Designing a nanobody against an Hpt domain protein

A methionine lies exposed on a helix of the target, an Hpt domain protein from Roseimaritima, offering its flexible, sulfur-bearing side chain to whatever approaches. Other methionines and leucines extend this greasy patch, and charged residues border it. What should a nanobody bring to such a surface?

The target sequence is MNEHQKNRFSAALRRLAGDTDLLCCMASMVASDAEEVLAKLTRAIEAGDTASVSVTAHQLKGMLSTFETDSPVTELQELIDAARRHDAEATREQFQSLEPQLSELLAEISALQQRV

The starting nanobody is DVQLQESGGGLVQAGGSLRLSCAASGSTSSIRIMGWWRQAPGKEREFVARIHSDGRTYLADSVKGRFTISIDSAENTLALQMNRLKPEDTAVYYCFAAAYRLYWGQGTQVTVSS

A model of the two together, with the target as the first chain:
């Protein structure tokens, strides 16, 4: 990991007792699966399928929680809550502002994968 | 979901040995890494050891040569053999497992008296 990445994920590294190799290994385990889950969430939002939104957002929150405990991960819980109320319009509105932040976080996680 | 249960902690004299165990249950097929952290009173959590699904092991410098990590994959049971224990090894020891997310147990107390 470079110094920029260590600064970006400093809280996550502290939670892992400073084990940078472990964080990178976990990024490798999650990166492509989390991208697929985000794509599924996007389709569920577009379809107004609040049951699928709830399940998929919960799954994504779990995958991202190792790397980030603040925004945008905290806002996934708001999305889950709206989906559980069957409020498709609220889920669309919340996801519109949330999606770019989730995509950026996933790109940052993907960059932690050890490719040499 | 994965549940982890530690056992084997206790009180031991300096120079003695303990063996910790961690049983994993639930959705265990996705686990790729298991290991141990420890936390002494008033200190931050510290890495102790981990074992990867491919058999690679990693130990903290402070425990190399004294601790051995192993896994019984048939029983999904992680073990930490702790030899030549020192008072500095006194801590709560936590088992962890890494899959798409991180899981950890409740911890087991290890106390090493002089």
């Amino acid at each position: 990991m470079n110094e920029h990445q260590k600064n970006r994920f400093s809280a996550a590294l502290r939670r892992l007792a400073g084990d940078t190799d472990l964080l990178c290994c976990m990024a490798s385990m999650v990166a492509s699966d989390a991208e697929e889950v985000l794509a599924k969430l996007t389709r569920a939002i577009e379809a107004g399928d609040t049951a699928s939104v709830s399940v998929t957002a919960h799954q994504l929150k779990g995958m991202l929680s190792t790397f980030e405990t603040d925004s945008p991960v905290t806002e996934l819980q708001e999305l889950i809550d709206a989906a559980r109320r069957h409020d498709a319009e609220a889920t669309r509105e919340q996801f519109q502002s949330l999606e770019p932040q989730l995509s950026e976080l996933l790109a940052e996680i993907s960059a932690l994968q050890q490719r040499v | 979901d994965v549940q982890l249960q530690e056992s084997g902690g206790g009180l031991v004299q300096a120079g003695g040995s303990l063996r910790l165990s961690c049983a994993a249950s639930g959705s265990t097929s996705s686990i790729r890494i298991m290991g141990w952290w420890r936390q002494a009173p008033g200190k931050e959590r510290e890495f102790v050891a981990r074992i990867h699904s491919d058999g690679r092991t990693y130990l903290a410098d402070s425990v190399k040569g004294r601790f051995t990590i192993s896994i019984d994959s048939a029983e999904n049971t992680l073990a930490l053999q702790m030899n030549r224990l020192k008072p500095e090894d006194t801590a709560v020891y936590y088992c962890f497992a890494a899959a798409y997310r991180l899981y950890w147990g409740q911890g087991t107390q290890v106390t090493v008296s002089s």

Every verdict here rests on a predicted interface, so structures and outcomes alike are computed rather than measured. Numbering is sequential along each chain, with no antibody scheme applied. Each trial mutates the working design, meaning the best nanobody so far, and is compared with it.

At the start, the binder's CDR1 loop rests against target Leu22 and Met29, while CDR3 spreads across target Leu16, Leu22, Met26, Gly62 and Met63. In CDR2, Arg50 forms a salt bridge with target Asp19. From the framework, Trp37 touches target Leu16, and Arg45 hydrogen-bonds to the backbone of target Arg15.

What does p.Arg32Tyr do in CDR1? It is predicted to be very harmful. The binder's arginine lies against target Met29, whereas the tyrosine variant cannot be placed on the target with confidence. A rigid ring may be a poor substitute for a flexible chain here, but there are no reliable new contacts to confirm that.

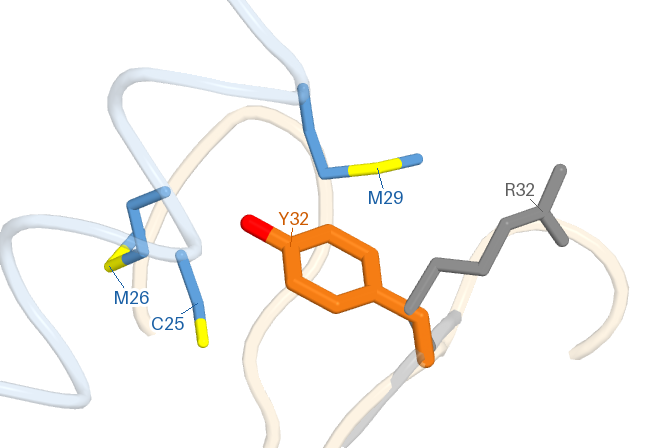
The p.Arg32Tyr site, with the old side chain in gray, the new one in orange, and target Cys25, Met26 and Met29 in blue. The close-ups each come from a single predicted structure, whose polar contacts are dashed; the text goes by what most predictions agree on, which may be fewer bonds.

Does adding a positive charge to CDR2 with p.Ser53Arg matter? The predicted effect is neutral. Neither serine nor arginine keeps up a contact with the target, which probably explains the indifference. The working design stays as it is.

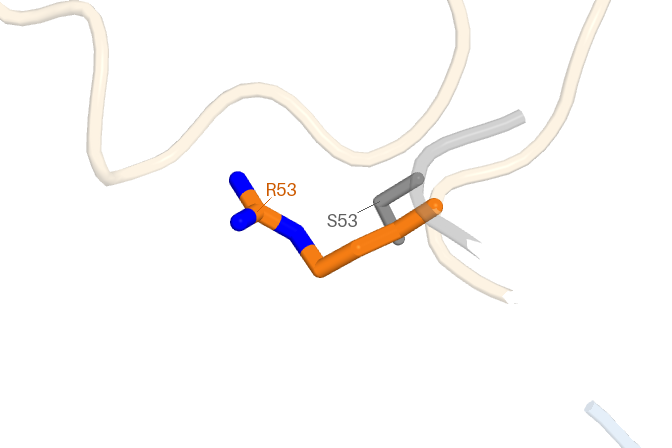
The p.Ser53Arg site, with no target residue near enough to be drawn.

How about a larger hydrophobic side chain in CDR1, p.Ile33Phe? This is computed to be strongly unfavorable. Isoleucine sits against target Leu22, and phenylalanine keeps that contact while reaching target Cys25 and Met29. The contacts alone do not explain the loss, but they show that touching more of the target need not improve a design.

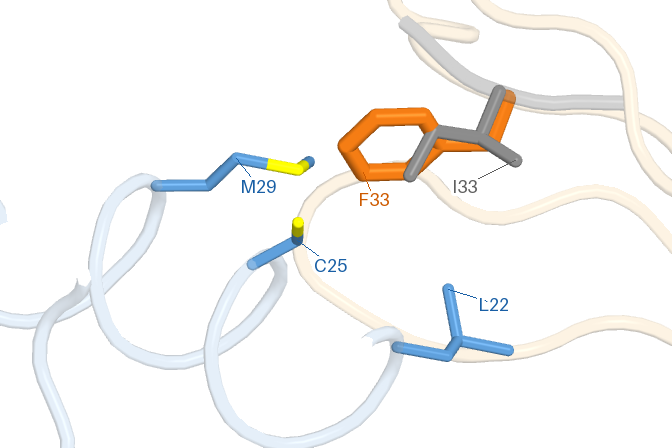
Mutation p.Ile33Phe beside target Leu22, Cys25 and Met29.

What if CDR3 trades a ring for a branched chain, with p.Tyr100Leu? The mutation is expected to help. Tyrosine lies over target Gly62 and Met63. Leucine leaves the glycine, keeps the methionine and meets target Val30 and Asp33, while binder Arg45 gains contact with target Ala17. The smaller side chain seems to settle more readily toward target Val30, and Leu100 enters the working design.

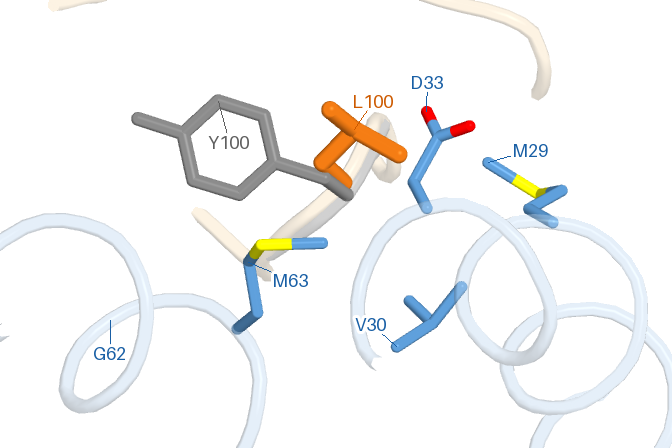
Mutation p.Tyr100Leu among target Met29, Val30, Asp33, Gly62 and Met63.

What follows from changing all three loops with p.Arg32Asn/p.Arg56Leu/p.Ala99Arg/p.Leu102Arg? The predicted effect is strongly negative. Beforehand, binder Arg32 touches target Met29, binder Arg56 has no lasting partner, binder Ala99 grazes target Met26 and Met29, and binder Leu102 rests on target Leu16 and Met26. Afterward, no dependable arrangement of the complex emerges. Putting arginines against a greasy surface is a plausible cause, though no single mutation can be blamed.

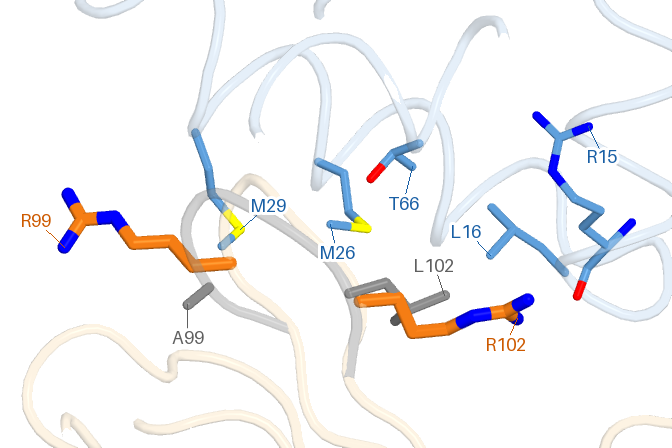
Mutations p.Ala99Arg/p.Leu102Arg laid onto the earlier design's pose, with target Arg15, Leu16, Met26, Met29 and Thr66.

How does a smaller, more polar residue fare in CDR1, with p.Ile33Thr? It is expected to hurt. Threonine still touches target Leu22, and binder Leu100 picks up target Met29, but binder Arg45 loses target Ala17. Threonine is branched like isoleucine, yet its hydroxyl and reduced hydrocarbon surface probably make it a poorer neighbor for a leucine.

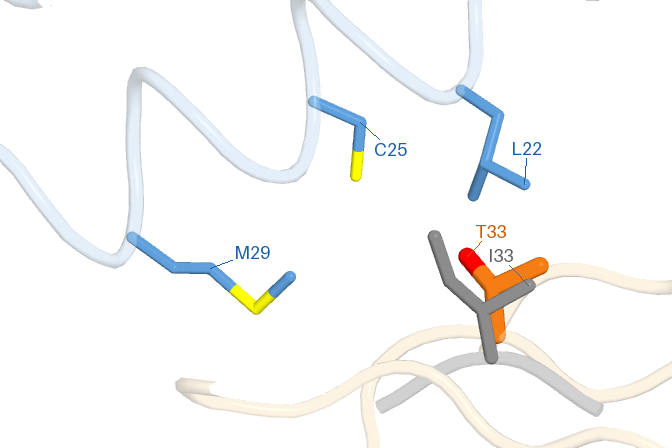
Mutation p.Ile33Thr beside target Leu22, Cys25 and Met29.

And a broad aromatic ring in CDR3, p.Leu102Trp? That is predicted to be very harmful. Tryptophan retains leucine's contacts with target Leu16 and Met26 and adds target Thr66. Elsewhere, binder Ile33 gains target Met29, binder Trp37 gains target Leu22, and binder Arg50 forms a salt bridge with target Asp21. However, binder Arg45 loses both its hydrogen bond to target Arg15 and its contact with target Ala17. The ring may be shifting the whole nanobody from its preferred seat.

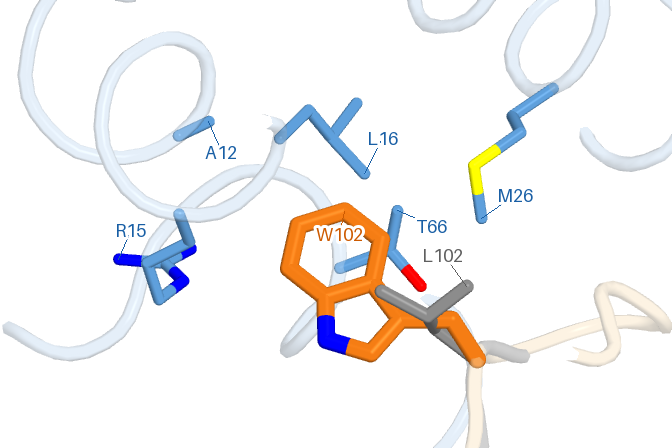
Mutation p.Leu102Trp with target Ala12, Arg15, Leu16, Met26 and Thr66.

What should we expect from p.Arg32Lys/p.Ser53Arg/p.Leu100Ser/p.Arg101Ile? The combination is computed to be favorable. Binder Lys32 preserves the contact with target Met29, and binder Arg53 still has no regular partner. Like the leucine before it, binder Ser100 touches target Val30, Asp33 and Met63, but it also hydrogen-bonds to target Asp33 and the backbone of target Met29. Binder Ile101 keeps arginine's contact with target Gly62 and adds target Met63.

There are losses too, as binder Trp37 and Arg45 leave target Ala17, and binder Leu102 leaves target Leu16. The new hydrogen bonds and hydrophobic contact plausibly outweigh these, although the trial cannot divide the credit. All four mutations pass into the working design.

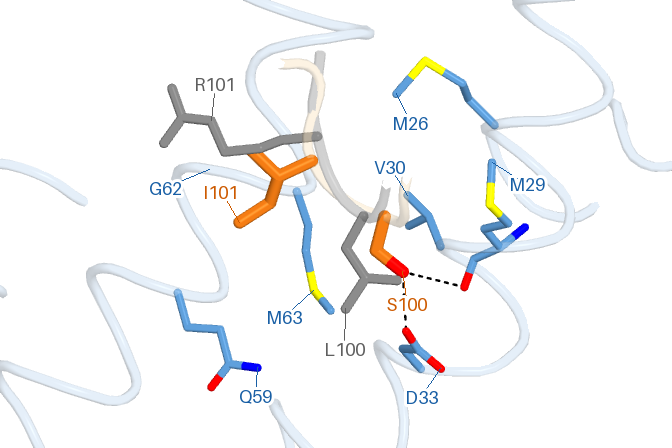
Mutations p.Leu100Ser/p.Arg101Ile with target Met26, Met29, Val30, Asp33, Gln59, Gly62 and Met63.

What happens when that polar side chain grows longer, with p.Ser100Gln? The predicted effect is negative. Glutamine maintains the hydrogen bonds to target Met29 and Asp33 and stays against target Val30, but it no longer nestles against target Asp33 or Met63. Binder Ile101 also loses target Met63. The extra length apparently preserves the bonding while loosening the fit around it.

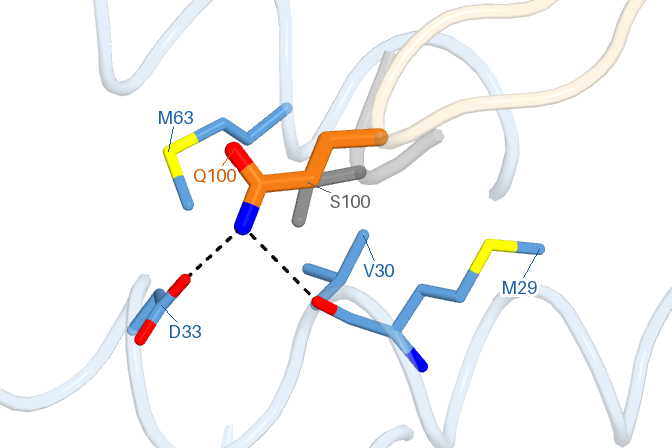
Mutation p.Ser100Gln among target Met29, Val30, Asp33 and Met63.

What about trimming its neighbor with p.Ile101Ala? This is expected to hurt badly. Isoleucine covers target Gly62 and Met63, whereas alanine only brushes these and target Met26 and Thr66. Binder Ile33 also loses a contact that it makes with target Cys25 in the working design. Glycine, having no side chain, can leave a hollow on a helix, and a methyl group is probably too small to fill it.

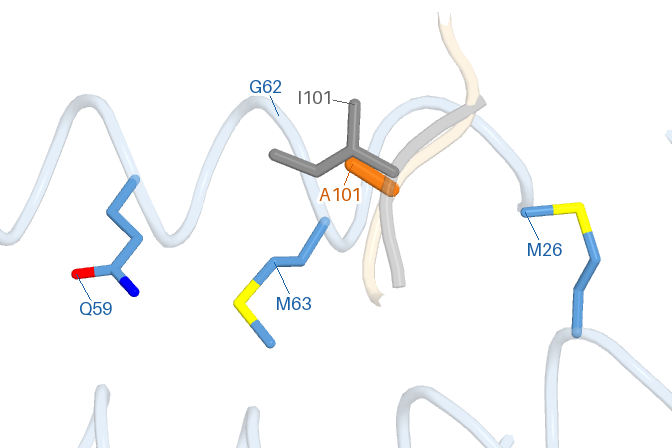
Mutation p.Ile101Ala near target Met26, Gln59, Gly62 and Met63.

Where does p.Ile33Leu/p.Ala99Gln/p.Ser100Lys/p.Ile101Arg lead? The set is computed to be strongly unfavorable. Binder Leu33 keeps target Leu22 and exchanges target Cys25 for Met29, while binder Gln99, like alanine, only skims the surface. Binder Lys100 loses serine's hydrogen bonds and retains only target Met63, and binder Arg101 makes glancing contacts where isoleucine sits closely. The weakened CDR3 contacts are a likely cause, but the four effects cannot be separated.

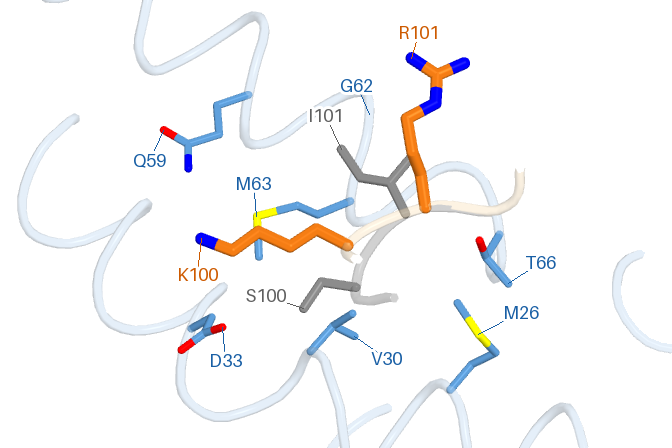
Mutations p.Ser100Lys/p.Ile101Arg with target Met26, Val30, Asp33, Gln59, Gly62, Met63 and Thr66.

What comes of removing a methyl group from CDR3 with p.Ala99Gly? It is predicted to be helpful. Both residues only graze target Met26 and Met29, and binder Ile33 loses target Cys25, so the contacts offer no clear explanation. Glycine allows backbone angles that are difficult for alanine, which may let the loop sit more comfortably. Gly99 joins the working design.

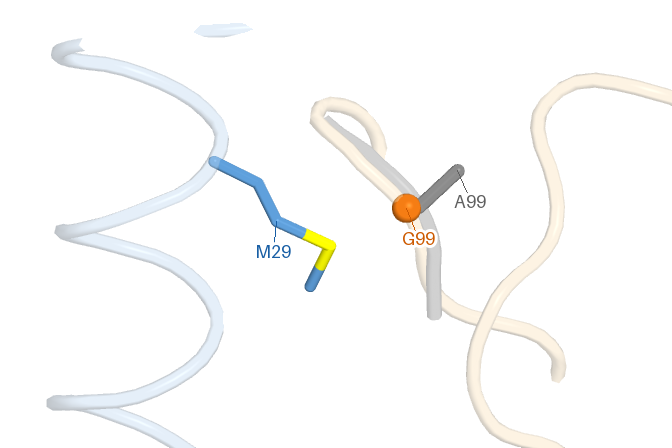
Mutation p.Ala99Gly beside target Met29.

One position earlier, what does p.Ala98Phe do? Its predicted effect is strongly negative. Alanine sits against target Met26, and phenylalanine extends that contact to target Met29 and Val30. Binder Ile33 gains target Met29, and binder Arg50 gains target Leu22. Meanwhile, binder Ser100 loses its hydrogen bonds and its contact with target Val30, suggesting that the ring makes room for itself by displacing the serine.

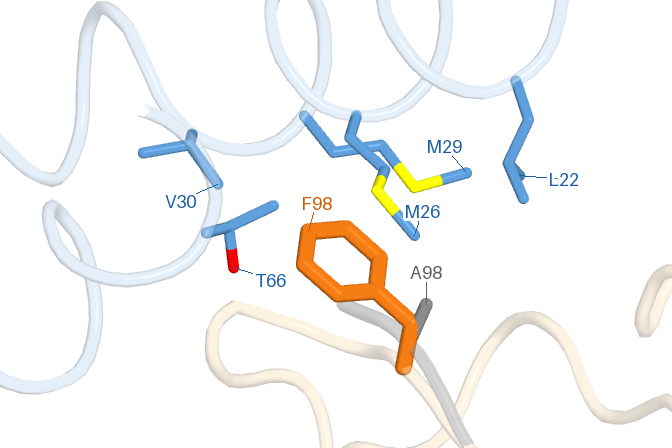
Mutation p.Ala98Phe with target Leu22, Met26, Met29, Val30 and Thr66.

What if p.Ser100Lys alone places a positive charge near target Asp33? It is expected to hurt greatly. Lysine does form a salt bridge with that aspartate, and it lies along target Met29 and Val30. But serine's hydrogen bonds disappear, and binder positions 100 and 101 both lose target Met63. Pairing the charges seems insufficient to replace a compact, hydrogen-bonded fit.

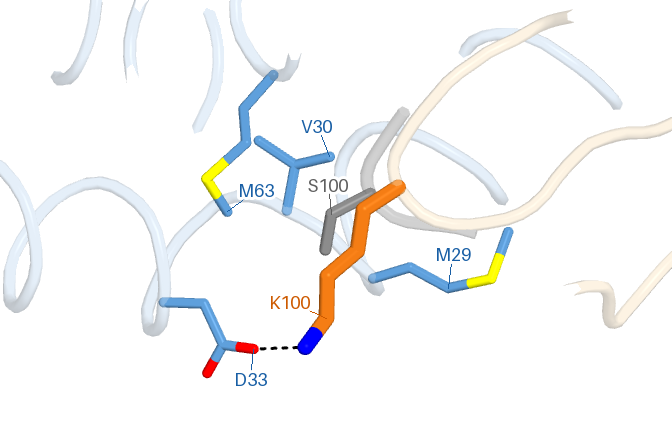
Mutation p.Ser100Lys among target Met29, Val30, Asp33 and Met63.

How does a different charged group, in p.Ser100Arg, compare with serine? This too is computed to be strongly unfavorable. Arginine makes a salt bridge with target Asp33 and touches target Met63, but it gives up target Val30 and the bond to the backbone of target Met29. Taken with glutamine and lysine, this suggests that long side chains suit the position poorly even when they find a polar partner.

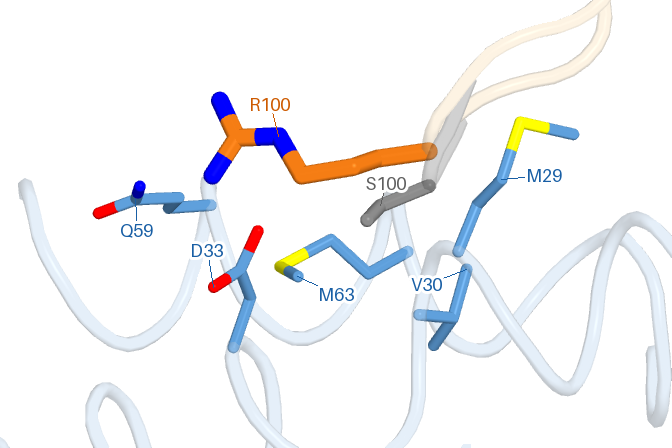
Mutation p.Ser100Arg among target Met29, Val30, Asp33, Gln59 and Met63.

What if each residue keeps its broad chemical character, as in p.Arg50Lys/p.Phe96Leu/p.Ile101Phe/p.Leu102Phe? Together these are predicted to be very harmful. In the working design, binder Arg50 pairs with target Asp19, binder Phe96 meets target Leu22, binder Ile101 covers target Gly62 and Met63, and binder Leu102 touches target Met26. The variant has no trustworthy placement on the target. Shape may matter as much as chemical class, though the responsible mutation or combination is unknown.

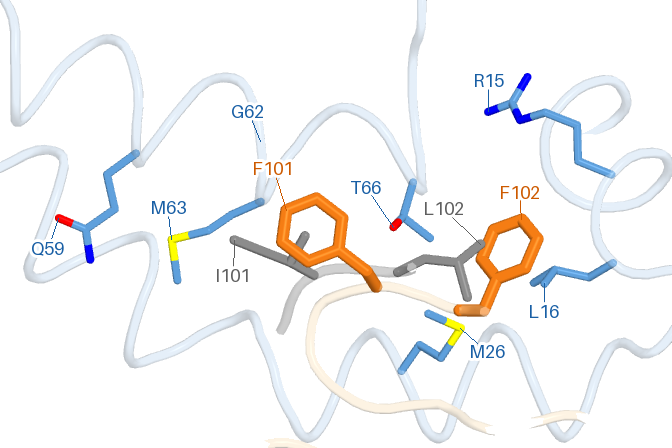
Mutations p.Ile101Phe/p.Leu102Phe with target Arg15, Leu16, Met26, Gln59, Gly62, Met63 and Thr66.

What does moving a branch point do, as in p.Leu102Ile? The predicted effect is negative, and large. Both isomers touch target Met26, and binder Trp37 gains target Ala17. Yet binder Ile33 loses target Leu22, and binder Arg45 loses its hydrogen bond to target Arg15, as it does in the tryptophan variant. Branching next to the backbone may tilt the nanobody enough to disturb distant contacts. Leucine stays.

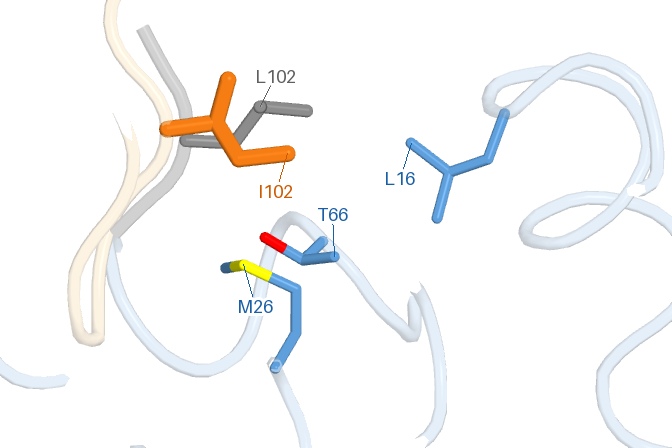
Mutation p.Leu102Ile near target Leu16, Met26 and Thr66.

The best design overall carries p.Arg32Lys/p.Ser53Arg/p.Ala99Gly/p.Tyr100Ser/p.Arg101Ile. It is computed to be far more favorable than the start, and its interface is predicted with confidence.

Its sequence is DVQLQESGGGLVQAGGSLRLSCAASGSTSSIKIMGWWRQAPGKEREFVARIHRDGRTYLADSVKGRFTISIDSAENTLALQMNRLKPEDTAVYYCFAAGSILYWGQGTQVTVSS

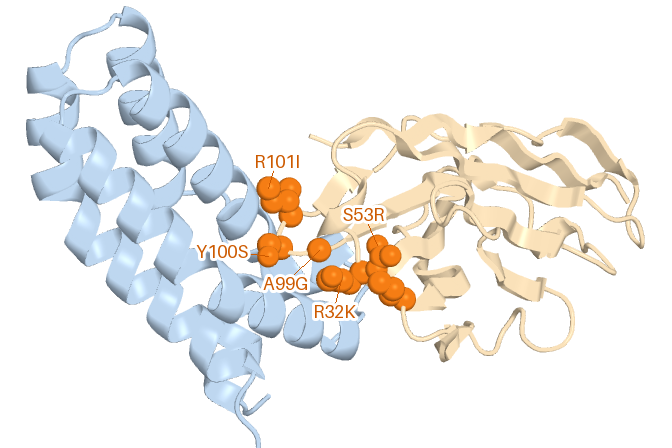
The whole final complex, with the target in pale blue, the binder in pale orange and the side chains that differ from the start as orange spheres.

So what does this target want from a binder? The predictions favor a compact CDR3 fitted closely to the methionine-rich surface. That means a small Ala98 against target Met26, glycine at binder position 99, and a short, polar Ser100 bonding to target Asp33 and the backbone of target Met29. The loop continues with a hydrophobic Ile101 over target Gly62 and Met63, and Leu102, whose exact shape appears to matter, against target Met26. Around this core, binder Ile33 and Phe96 meet target Leu22, binder Lys32 meets target Met29, and binder Trp37 meets target Leu16, while binder Arg45 and Arg50 supply polar links to target Arg15 and Asp19, respectively.

The predictions disfavor aromatic rings at binder positions 32, 33, 98 and 102, long side chains at 100, threonine at 33, alanine at 101 and isoleucine at 102. They also favor protecting the existing hydrogen bonds to the target's backbone over gaining extra contacts or a salt bridge at their expense.